# A nanobody against the helical face of DctD

The most distinctive residue of this site is a leucine near the end of a target helix, where two of the nanobody's binding loops meet. The target is DctD, a C4-dicarboxylate transport transcriptional regulatory protein from Burkholderiaceae. All structures and binding changes here are computed, and none has been checked by measurement.

Target sequence: MDDKRELIVIVEDDSGLRRAVERLLRLSGFRTRSFHSAEDSNVFEFASEARCLVIDVQLPGISGPAFYGTLHLPRPPAVFMTAYDGVRMRRAIENAGAHTVLTKPFLGDALIKEILKATGSPH

Starting nanobody: QVQLVESGGGLVQAGGSLRLSCAASGFTVSDYIMGWYRQAPGKQRELVAAITLLGKAHYGDSVKGRFTISRGNAKNTVYLQMNSLSVEDTAVYYCARLYLELRRGGVDFVADYWGQGTQVTVSS

A model of the two together, with the target as the first chain:
Amino acid sequence: MDDKRELIVIVEDDSGLRRAVERLLRLSGFRTRSFHSAEDSNVFEFASEARCLVIDVQLPGISGPAFYGTLHLPRPPAVFMTAYDGVRMRRAIENAGAHTVLTKPFLGDALIKEILKATGSPH
Amino acid sequence: QVQLVESGGGLVQAGGSLRLSCAASGFTVSDYIMGWYRQAPGKQRELVAAITLLGKAHYGDSVKGRFTISRGNAKNTVYLQMNSLSVEDTAVYYCARLYLELRRGGVDFVADYWGQGTQVTVSS
Repeated sequence: MDDKRELIVIVEDDSGLRRAVERLLRLSGFRTRSFHSAEDSNVFEFASEARCLVIDVQLPGISGPAFYGTLHLPRPPAVFMTAYDGVRMRRAIENAGAHTVLTKPFLGDALIKEILKATGSPH
Repeated sequence: QVQLVESGGGLVQAGGSLRLSCAASGFTVSDYIMGWYRQAPGKQRELVAAITLLGKAHYGDSVKGRFTISRGNAKNTVYLQMNSLSVEDTAVYYCARLYLELRRGGVDFVADYWGQGTQVTVSS
């Protein structure tokens, strides 16, 4: 019943980072589902019901912010990961309605704290 | 300034129990991953237990089922309950504040602050 409430959906094309983020979140106490691309046929089902989304800005096919912008409201909050942090990219993320951006590389604790902040959970 | 102060160590007979406490100051324990490590003579310091922000506990294989990590947020303190002790548990036990470091395909616990340690000695 409440599995999706503790579920974090990860969309990240780099397999090494995707596995590392998945393990980080599972060790912290979350459940996870991860996808290589926002164009996976199952991604919308899991993303729309997740507690939080962790999305790479640069994805093959549809970009992370574009994908997030297509989700029907109400939708979970999102934390974006990016290798580059510029004004144009921050504007795209804000226009998509996302909460925050983490610039790679980042500490595992930083991701956990941003997820808790985005979901309204106290630290 | 961050401080971690361990207490509760001592001499105990094999099969006995001991509870260690780690009083933290300069930060809130529930905002961090907290852990216990131990170092036996001539061996490397090893992770014994860790508790995450969400309260999930992790244990080293040799202590699973015997040791329990917990925290008392009102007292800003982390505990290690150690049951069914054996002489192999003899070591200096250290409290640590931890974070998770990402690497390709995995993550590691890394300590950024340590306590001074408390000696646990298990006699046969």

Numbering runs sequentially along each chain, without an antibody scheme, which makes that leucine Leu27. At the start, the binder's CDR2 covers target Arg26 through Phe30 with Thr52, Leu54, Lys56 and His58. Its CDR3 lays Leu100, Leu102 and Val107 around target Leu24, while binder Arg104 forms a salt bridge with target Asp14. Each variant is made from the incumbent, the best design so far, and all mutations are in the binder.

## 1. Asp31 to His, Thr52 to Ser

This variant should, by prediction, bind less tightly than the incumbent. In CDR1, His31 gains packing and a hydrogen bond with target His123, and Ser52 keeps threonine's contacts with target Ser28. However, binder Leu100 loses its backbone hydrogen bond to target Asp109, which may matter more than a grip on the chain's end. Neither mutation is kept.

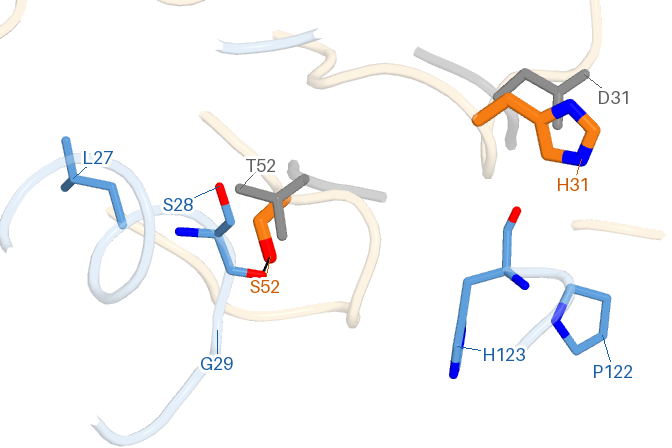
Thr52 to Ser and Asp31 to His near target Ser28 and His123, with old side chains gray, new ones orange and target residues blue. Only one of the repeated predictions is pictured each time, with dashes for its possible hydrogen bonds; a bond that most other predictions lack is treated as absent in the text.

## 2. Lys56 to Gln, Gly105 to Phe

The prediction flags this pair as probably looser than the incumbent. Gln56 still rests on target Gly29 but lacks lysine's hydrogen bond to the target Arg26 backbone. Phe105 gives up glycine's backbone bond with target Gly16 and finds no lasting contact, perhaps because this turn needs glycine's flexibility. The starting design stays.

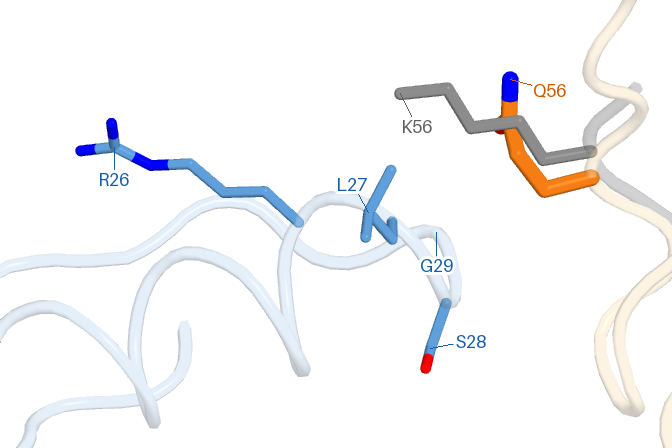
Lys56 to Gln beside target Arg26 through Gly29.

## 3. Thr52 to Tyr, Leu98 to Lys

Predicted binding after these mutations is far worse than the incumbent's. The variant cannot be placed reliably, so only the old contacts offer clues. Thr52 sits against target Ser28 and bonds to its backbone, possibly leaving no room for a ring, while Leu98 only grazes target Asp109. Both mutations are dropped.

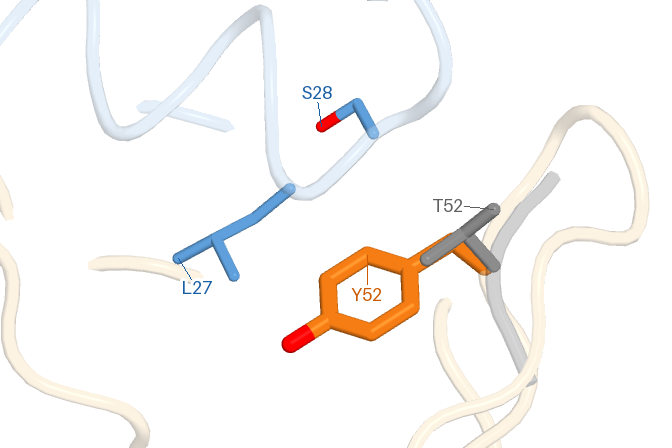
Thr52 to Tyr beside target Leu27 and Ser28.

## 4. Leu54 to His, His58 to Met

For the binder carrying this pair, modelled association is strongly disfavored relative to the incumbent, which stays. No dependable complex emerges. Histidine brings polarity where Leu54 lies against target Gly29 and Phe30, and methionine is ill suited to replace the hydrogen bond from His58 to the target Leu27 backbone. Either could be responsible.

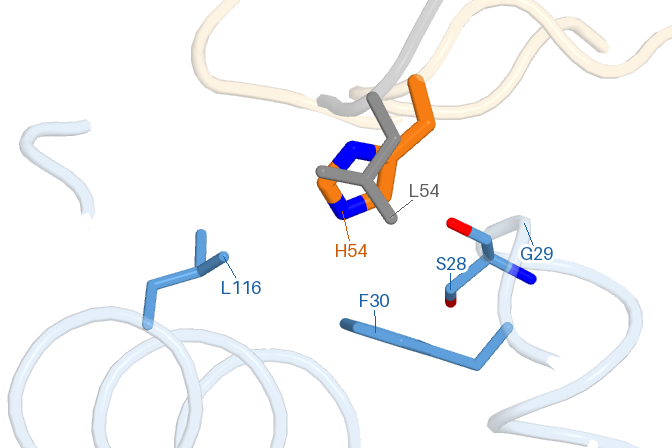
Leu54 to His near target Gly29, Phe30 and Leu116.

## 5. Leu54 to Ile, Gly106 to Arg

This variant is expected to bind less tightly than the incumbent, and its placement is uncertain. Isoleucine stays hydrophobic but branches closer to the backbone, which might spoil the fit on target Gly29 and Phe30. Arg106 adds positive charge where glycine lies near target Arg23, so repulsion is also plausible. The pair is discarded.

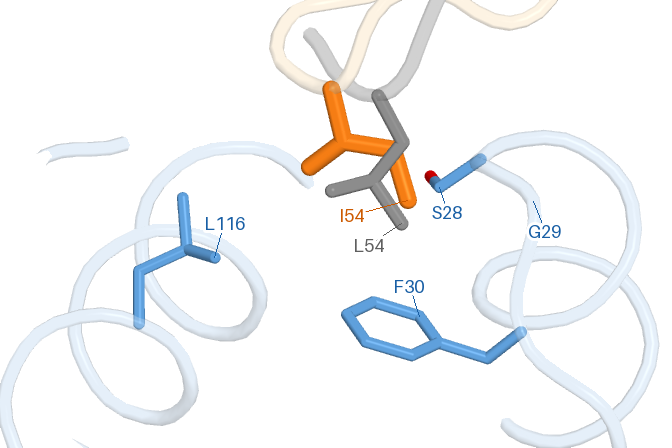
Leu54 to Ile near target Ser28, Gly29 and Phe30.

## 6. Leu53 to Met, Tyr99 to Ile

The calculation marks this pair as probably tighter than the incumbent. Leu53 only brushes target Ile112 and Leu116, whereas Met53 packs against target Asp109, Ile112 and Lys113. Its longer, flexible chain seems to reach this second helix better. Ile99 keeps tyrosine's contact with target Asp109 but loses target Leu107. Credit cannot be divided between the mutations, and both go forward.

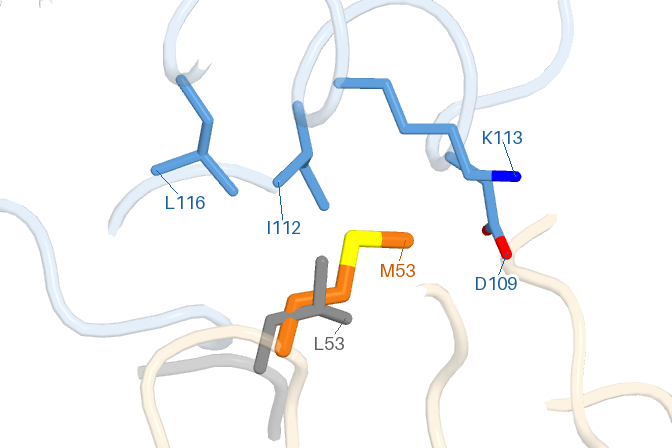
Leu53 to Met with target Asp109, Ile112, Lys113 and Leu116.

## 7. Leu102 to Phe, Gly105 to Glu

Computed binding after these mutations is much worse than the incumbent's. Phe102 stays on target Ala20, Leu24 and Phe106, trading target Gly108 for Leu17 and Val21. But Glu105 loses the backbone bond to target Gly16, and binder Leu100 loses its bond to target Asp109. Wider hydrophobic contact apparently does not make up for a disturbed loop, and neither change is kept.

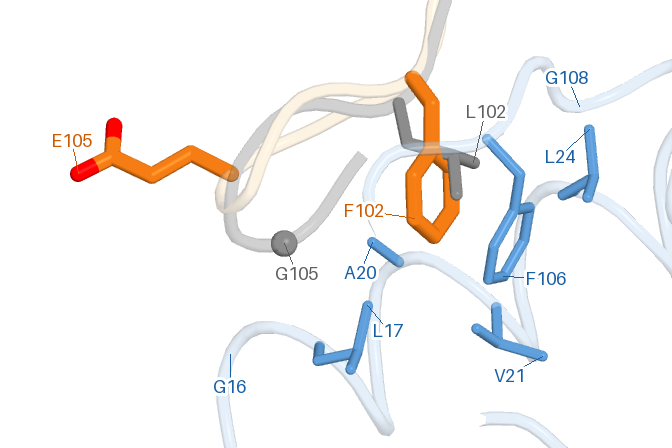
Leu102 to Phe and Gly105 to Glu near target Gly16, Ala20, Leu24 and Phe106.

## 8. Tyr32 to Asp, Arg104 to Leu

With this pair, predicted association is disfavored relative to the incumbent. Where tyrosine makes little contact, Asp32 forms a salt bridge with target Lys113, but it also approaches the like charge of target Asp109. Leu104 cannot replace arginine's bridge to target Asp14, and the backbone bonds from binder Leu100 and Gly105 to target Asp109 and Gly16 disappear. The losses seem to outweigh the new bridge, and the incumbent stays.

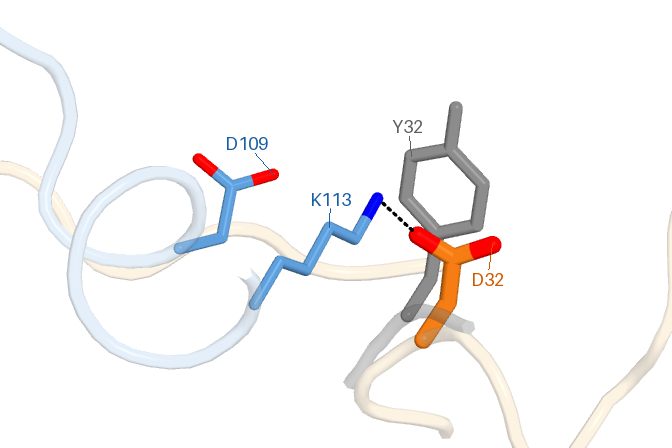
Tyr32 to Asp beside target Asp109 and Lys113.

## 9. His58 to Phe, Leu102 to Phe

This variant is predicted to bind far less tightly than the incumbent, with no trustworthy binding geometry. Phe58 retains a ring but cannot make histidine's hydrogen bond to target Leu27. Phe102 again adds bulk where leucine fits against target Ala20 and Leu24, though its own effect remains unseparated. Both are set aside.

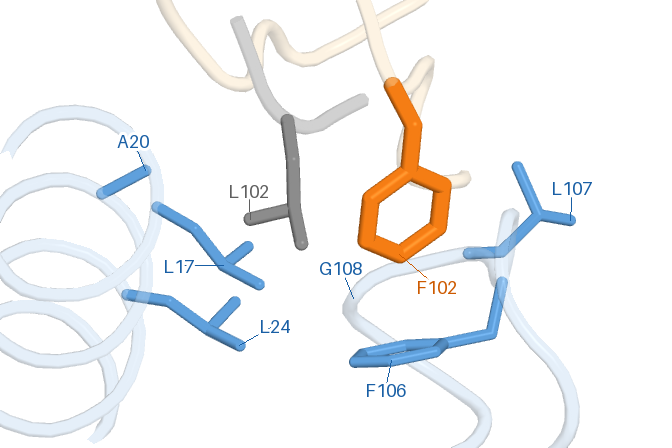
Leu102 to Phe, with the variant laid onto the earlier design's pose, near target Ala20, Leu24 and Phe106.

## 10. Leu54 to Phe, Phe109 to Leu

The prediction flags this pair as probably much looser than the incumbent, and it is dropped. The arrangement of the complex is unresolved. In the incumbent, Leu54 nestles among target Ser28, Gly29, Phe30 and Leu116, while binder Phe109 has no consistent target contact. Crowding at position 54 is a reasonable guess, although position 109 could influence the shape of CDR3.

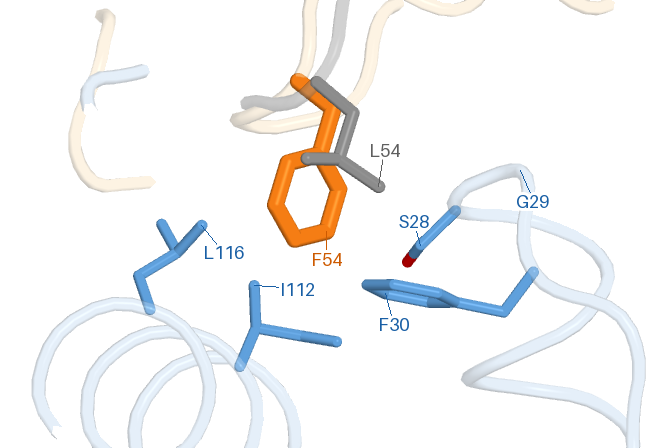
Leu54 to Phe near target Phe30, Ile112 and Leu116.

## 11. Glu101 to Ile, Gly106 to Asp

Modelled binding after these mutations is better than the incumbent's. The contacts do not explain it: before and after, position 101 only skims target Leu107, and position 106 only skims target Ala20 and Arg23. Moving a negative charge nearer that arginine may help, but no salt bridge appears. This variant becomes the incumbent.

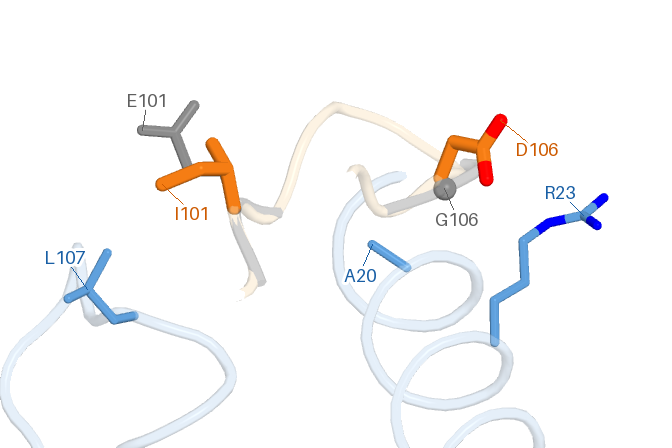
Gly106 to Asp and Glu101 to Ile near target Ala20, Arg23 and Leu107.

## 12. Lys56 to Leu, Phe109 to Ile

For the binder carrying this pair, computed association is favored over the incumbent. Leu56 gives up lysine's packing and its hydrogen bond to target Arg26, leaving only glancing contacts. Ile109 rests on target Leu27, as Phe109 does by this stage, and binder Leu100 gains packing against target Asp109. Removing a positive charge near target Arg5 and Arg26 may help, as may better seating of CDR3. Both mutations are carried forward.

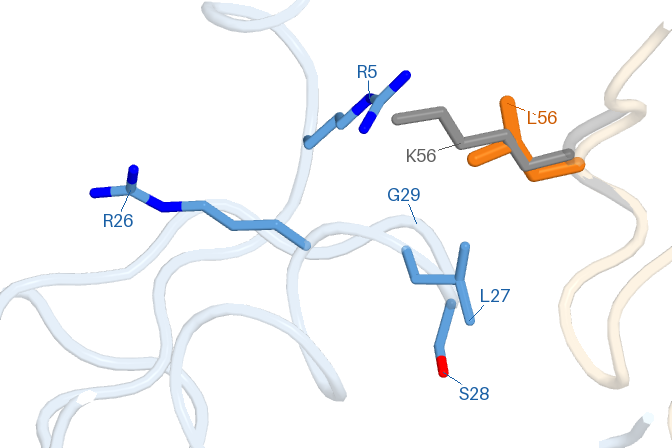
Lys56 to Leu near target Arg5 and Arg26 through Gly29.

## 13. Leu100 to Phe, Ile109 to Phe

This variant should bind less tightly than the incumbent, according to the prediction. Phe100 preserves leucine's contacts with target Leu24, Gly108 and Asp109, but the restored Phe109 comes away from target Leu27. Target Arg23 gains a salt bridge with binder Asp106 and loses its hydrogen bond to the binder Gly105 backbone. The two rings may shift the loop, and neither is retained.

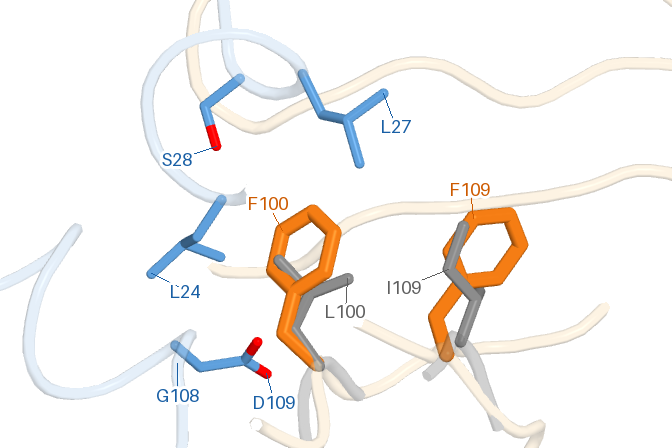
Leu100 to Phe and Ile109 to Phe near target Leu24, Leu27 and Asp109.

## 14. Leu100 to Arg, Arg103 to Trp

The calculation marks this pair as probably far looser than the incumbent, and gives no reliable placement. Arg100 puts a charge where leucine covers target Leu24, which is likely to be costly. Trp103 adds a bulky ring where arginine hardly reaches target Gly16 and Ala20. The incumbent is unchanged.

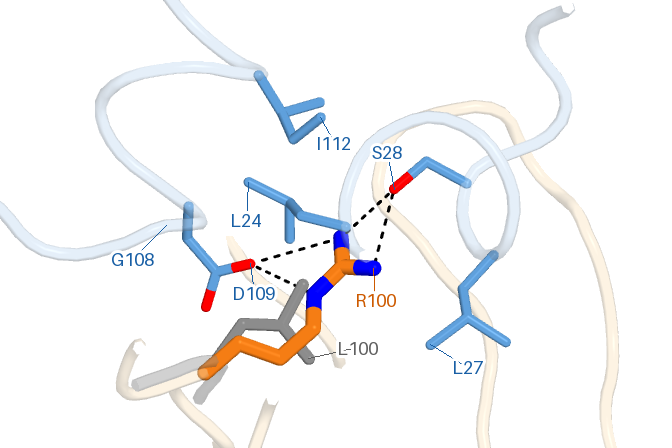
Leu100 to Arg near target Leu24, Gly108 and Asp109.

## 15. Leu54 to Ala, Ile99 to Tyr

Predicted binding after these mutations is far worse than the incumbent's. Ala54 loses leucine's packing around target Phe30 and Leu116, and binder Thr52 loses its bond to target Ser28. Tyr99 lies on target Leu107 instead of Asp109, while binder Leu100 stops packing against target Gly108 and Asp109. Both loops appear less well seated, and the pair is discarded.

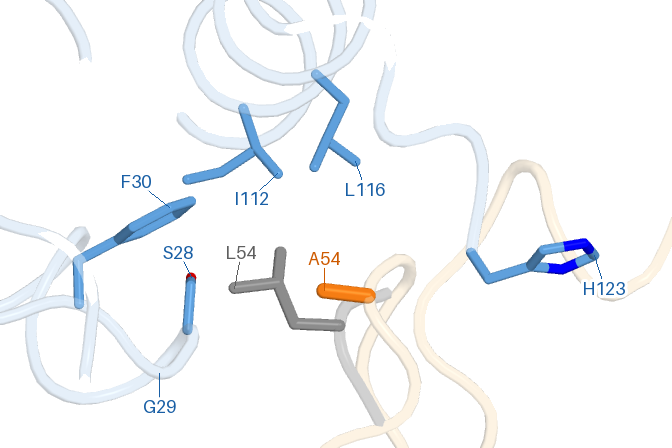
Leu54 to Ala near target Ser28, Phe30, Leu116 and His123.

## 16. Leu54 to Met, Arg104 to Gln

With this pair, modelled association is disfavored relative to the incumbent. Met54 holds target Phe30 and Leu116 but lets go of Ser28 and Gly29, and binder Met53 loses target Leu116. Neutral Gln104 touches target Gly16 in place of the salt bridge to target Asp14. Either poorer fit or lost charge pairing could account for the result. Neither mutation goes forward.

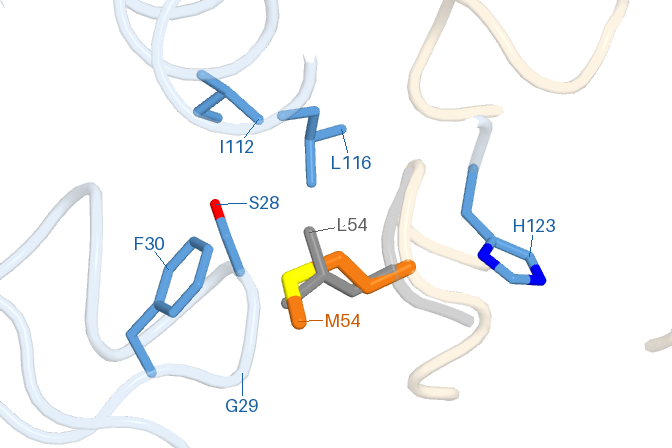
Leu54 to Met near target Gly29, Phe30 and Leu116.

## 17. Asp31 to Tyr, Leu100 to Arg

This variant is expected to bind far less tightly than the incumbent, despite several new contacts. Tyr31 packs against target Lys113 and Leu116, where aspartate only grazes the lysine. Arg100 keeps both backbone bonds and adds a hydrogen bond to target Ser28 and a salt bridge to target Asp109.

Meanwhile, binder Met53 loses target Lys113, binder Leu54 loses target Leu116, and binder His58 loses its bond to target Leu27. Burying a charge and disturbing CDR2 may cost more than the additions return. The incumbent stays.

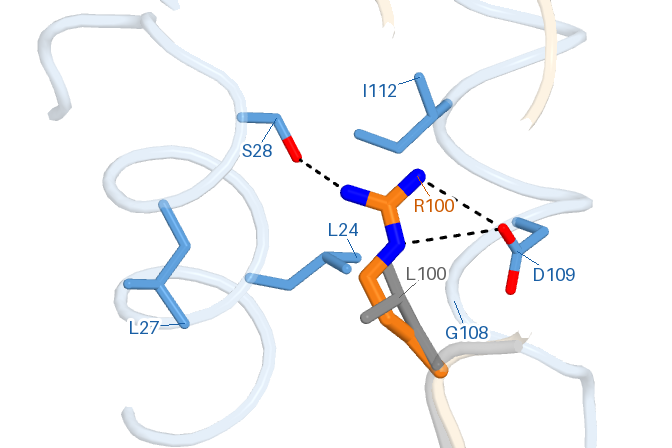
Leu100 to Arg with target Leu24, Ser28 and Asp109.

## 18. Ile99 to Trp, Ile101 to Met

The prediction flags this pair as probably looser than the incumbent. Trp99 moves from target Asp109 to Leu107, and Met101 loses even isoleucine's faint contact. As in variant 15, binder Leu100 no longer packs against target Gly108 and Asp109, suggesting that a large ring at position 99 unsettles its neighbor. Both mutations are dropped.

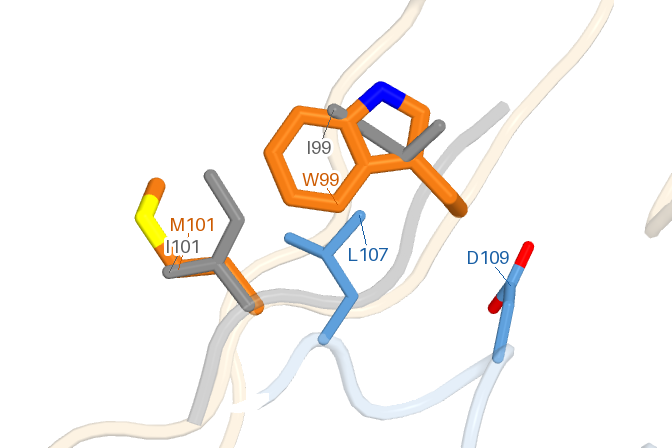
Ile99 to Trp and Ile101 to Met beside target Leu107 and Asp109.

## The final design

The best design overall is variant 12, which is predicted to bind far better than the start and has a confidently modelled interface. It carries Leu53 to Met, Lys56 to Leu, Tyr99 to Ile, Glu101 to Ile, Gly106 to Asp and Phe109 to Ile.

Final sequence: QVQLVESGGGLVQAGGSLRLSCAASGFTVSDYIMGWYRQAPGKQRELVAAITMLGLAHYGDSVKGRFTISRGNAKNTVYLQMNSLSVEDTAVYYCARLILILRRGDVDIVADYWGQGTQVTVSS

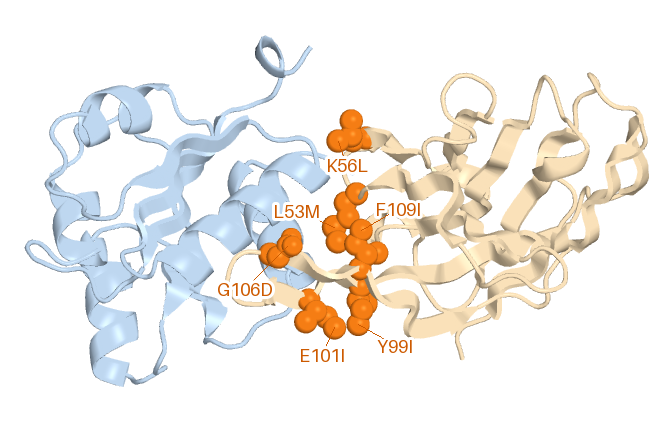
The whole final complex, with the target pale blue, the binder pale orange and side chains that differ from the start as orange spheres.

## What this target wants from a binder

Because the mutations come in pairs, preferences at single positions are inferences. In the binder's CDR2, the predictions favor compact Thr52 and polar His58, which bond to the target backbone at Ser28 and Leu27. They also favor flexible Met53 reaching target Ile112, and Leu54 fitted against target Phe30 and Leu116. Every variant replacing that leucine fares worse.

In CDR3, the predictions favor aliphatic side chains: binder Leu100, Leu102 and Val107 around target Leu24, Ile109 on target Leu27, and Ile99 against target Asp109. The favored polar anchors are binder Leu100's backbone bonds to target Gly108 and Asp109, a glycine at binder position 105 bonding to target Gly16 and Arg23, and binder Arg104 paired with target Asp14.

The predictions argue against aromatic bulk at binder positions 52, 54, 99, 100 and 102, a charge at 100, and side chains at 105. More tentatively, they disfavor positive charge at binder positions 56 and 106, near the target's arginines. Above all, they favor keeping both loops seated, since new salt bridges repeatedly fail to compensate for lost packing and backbone hydrogen bonds.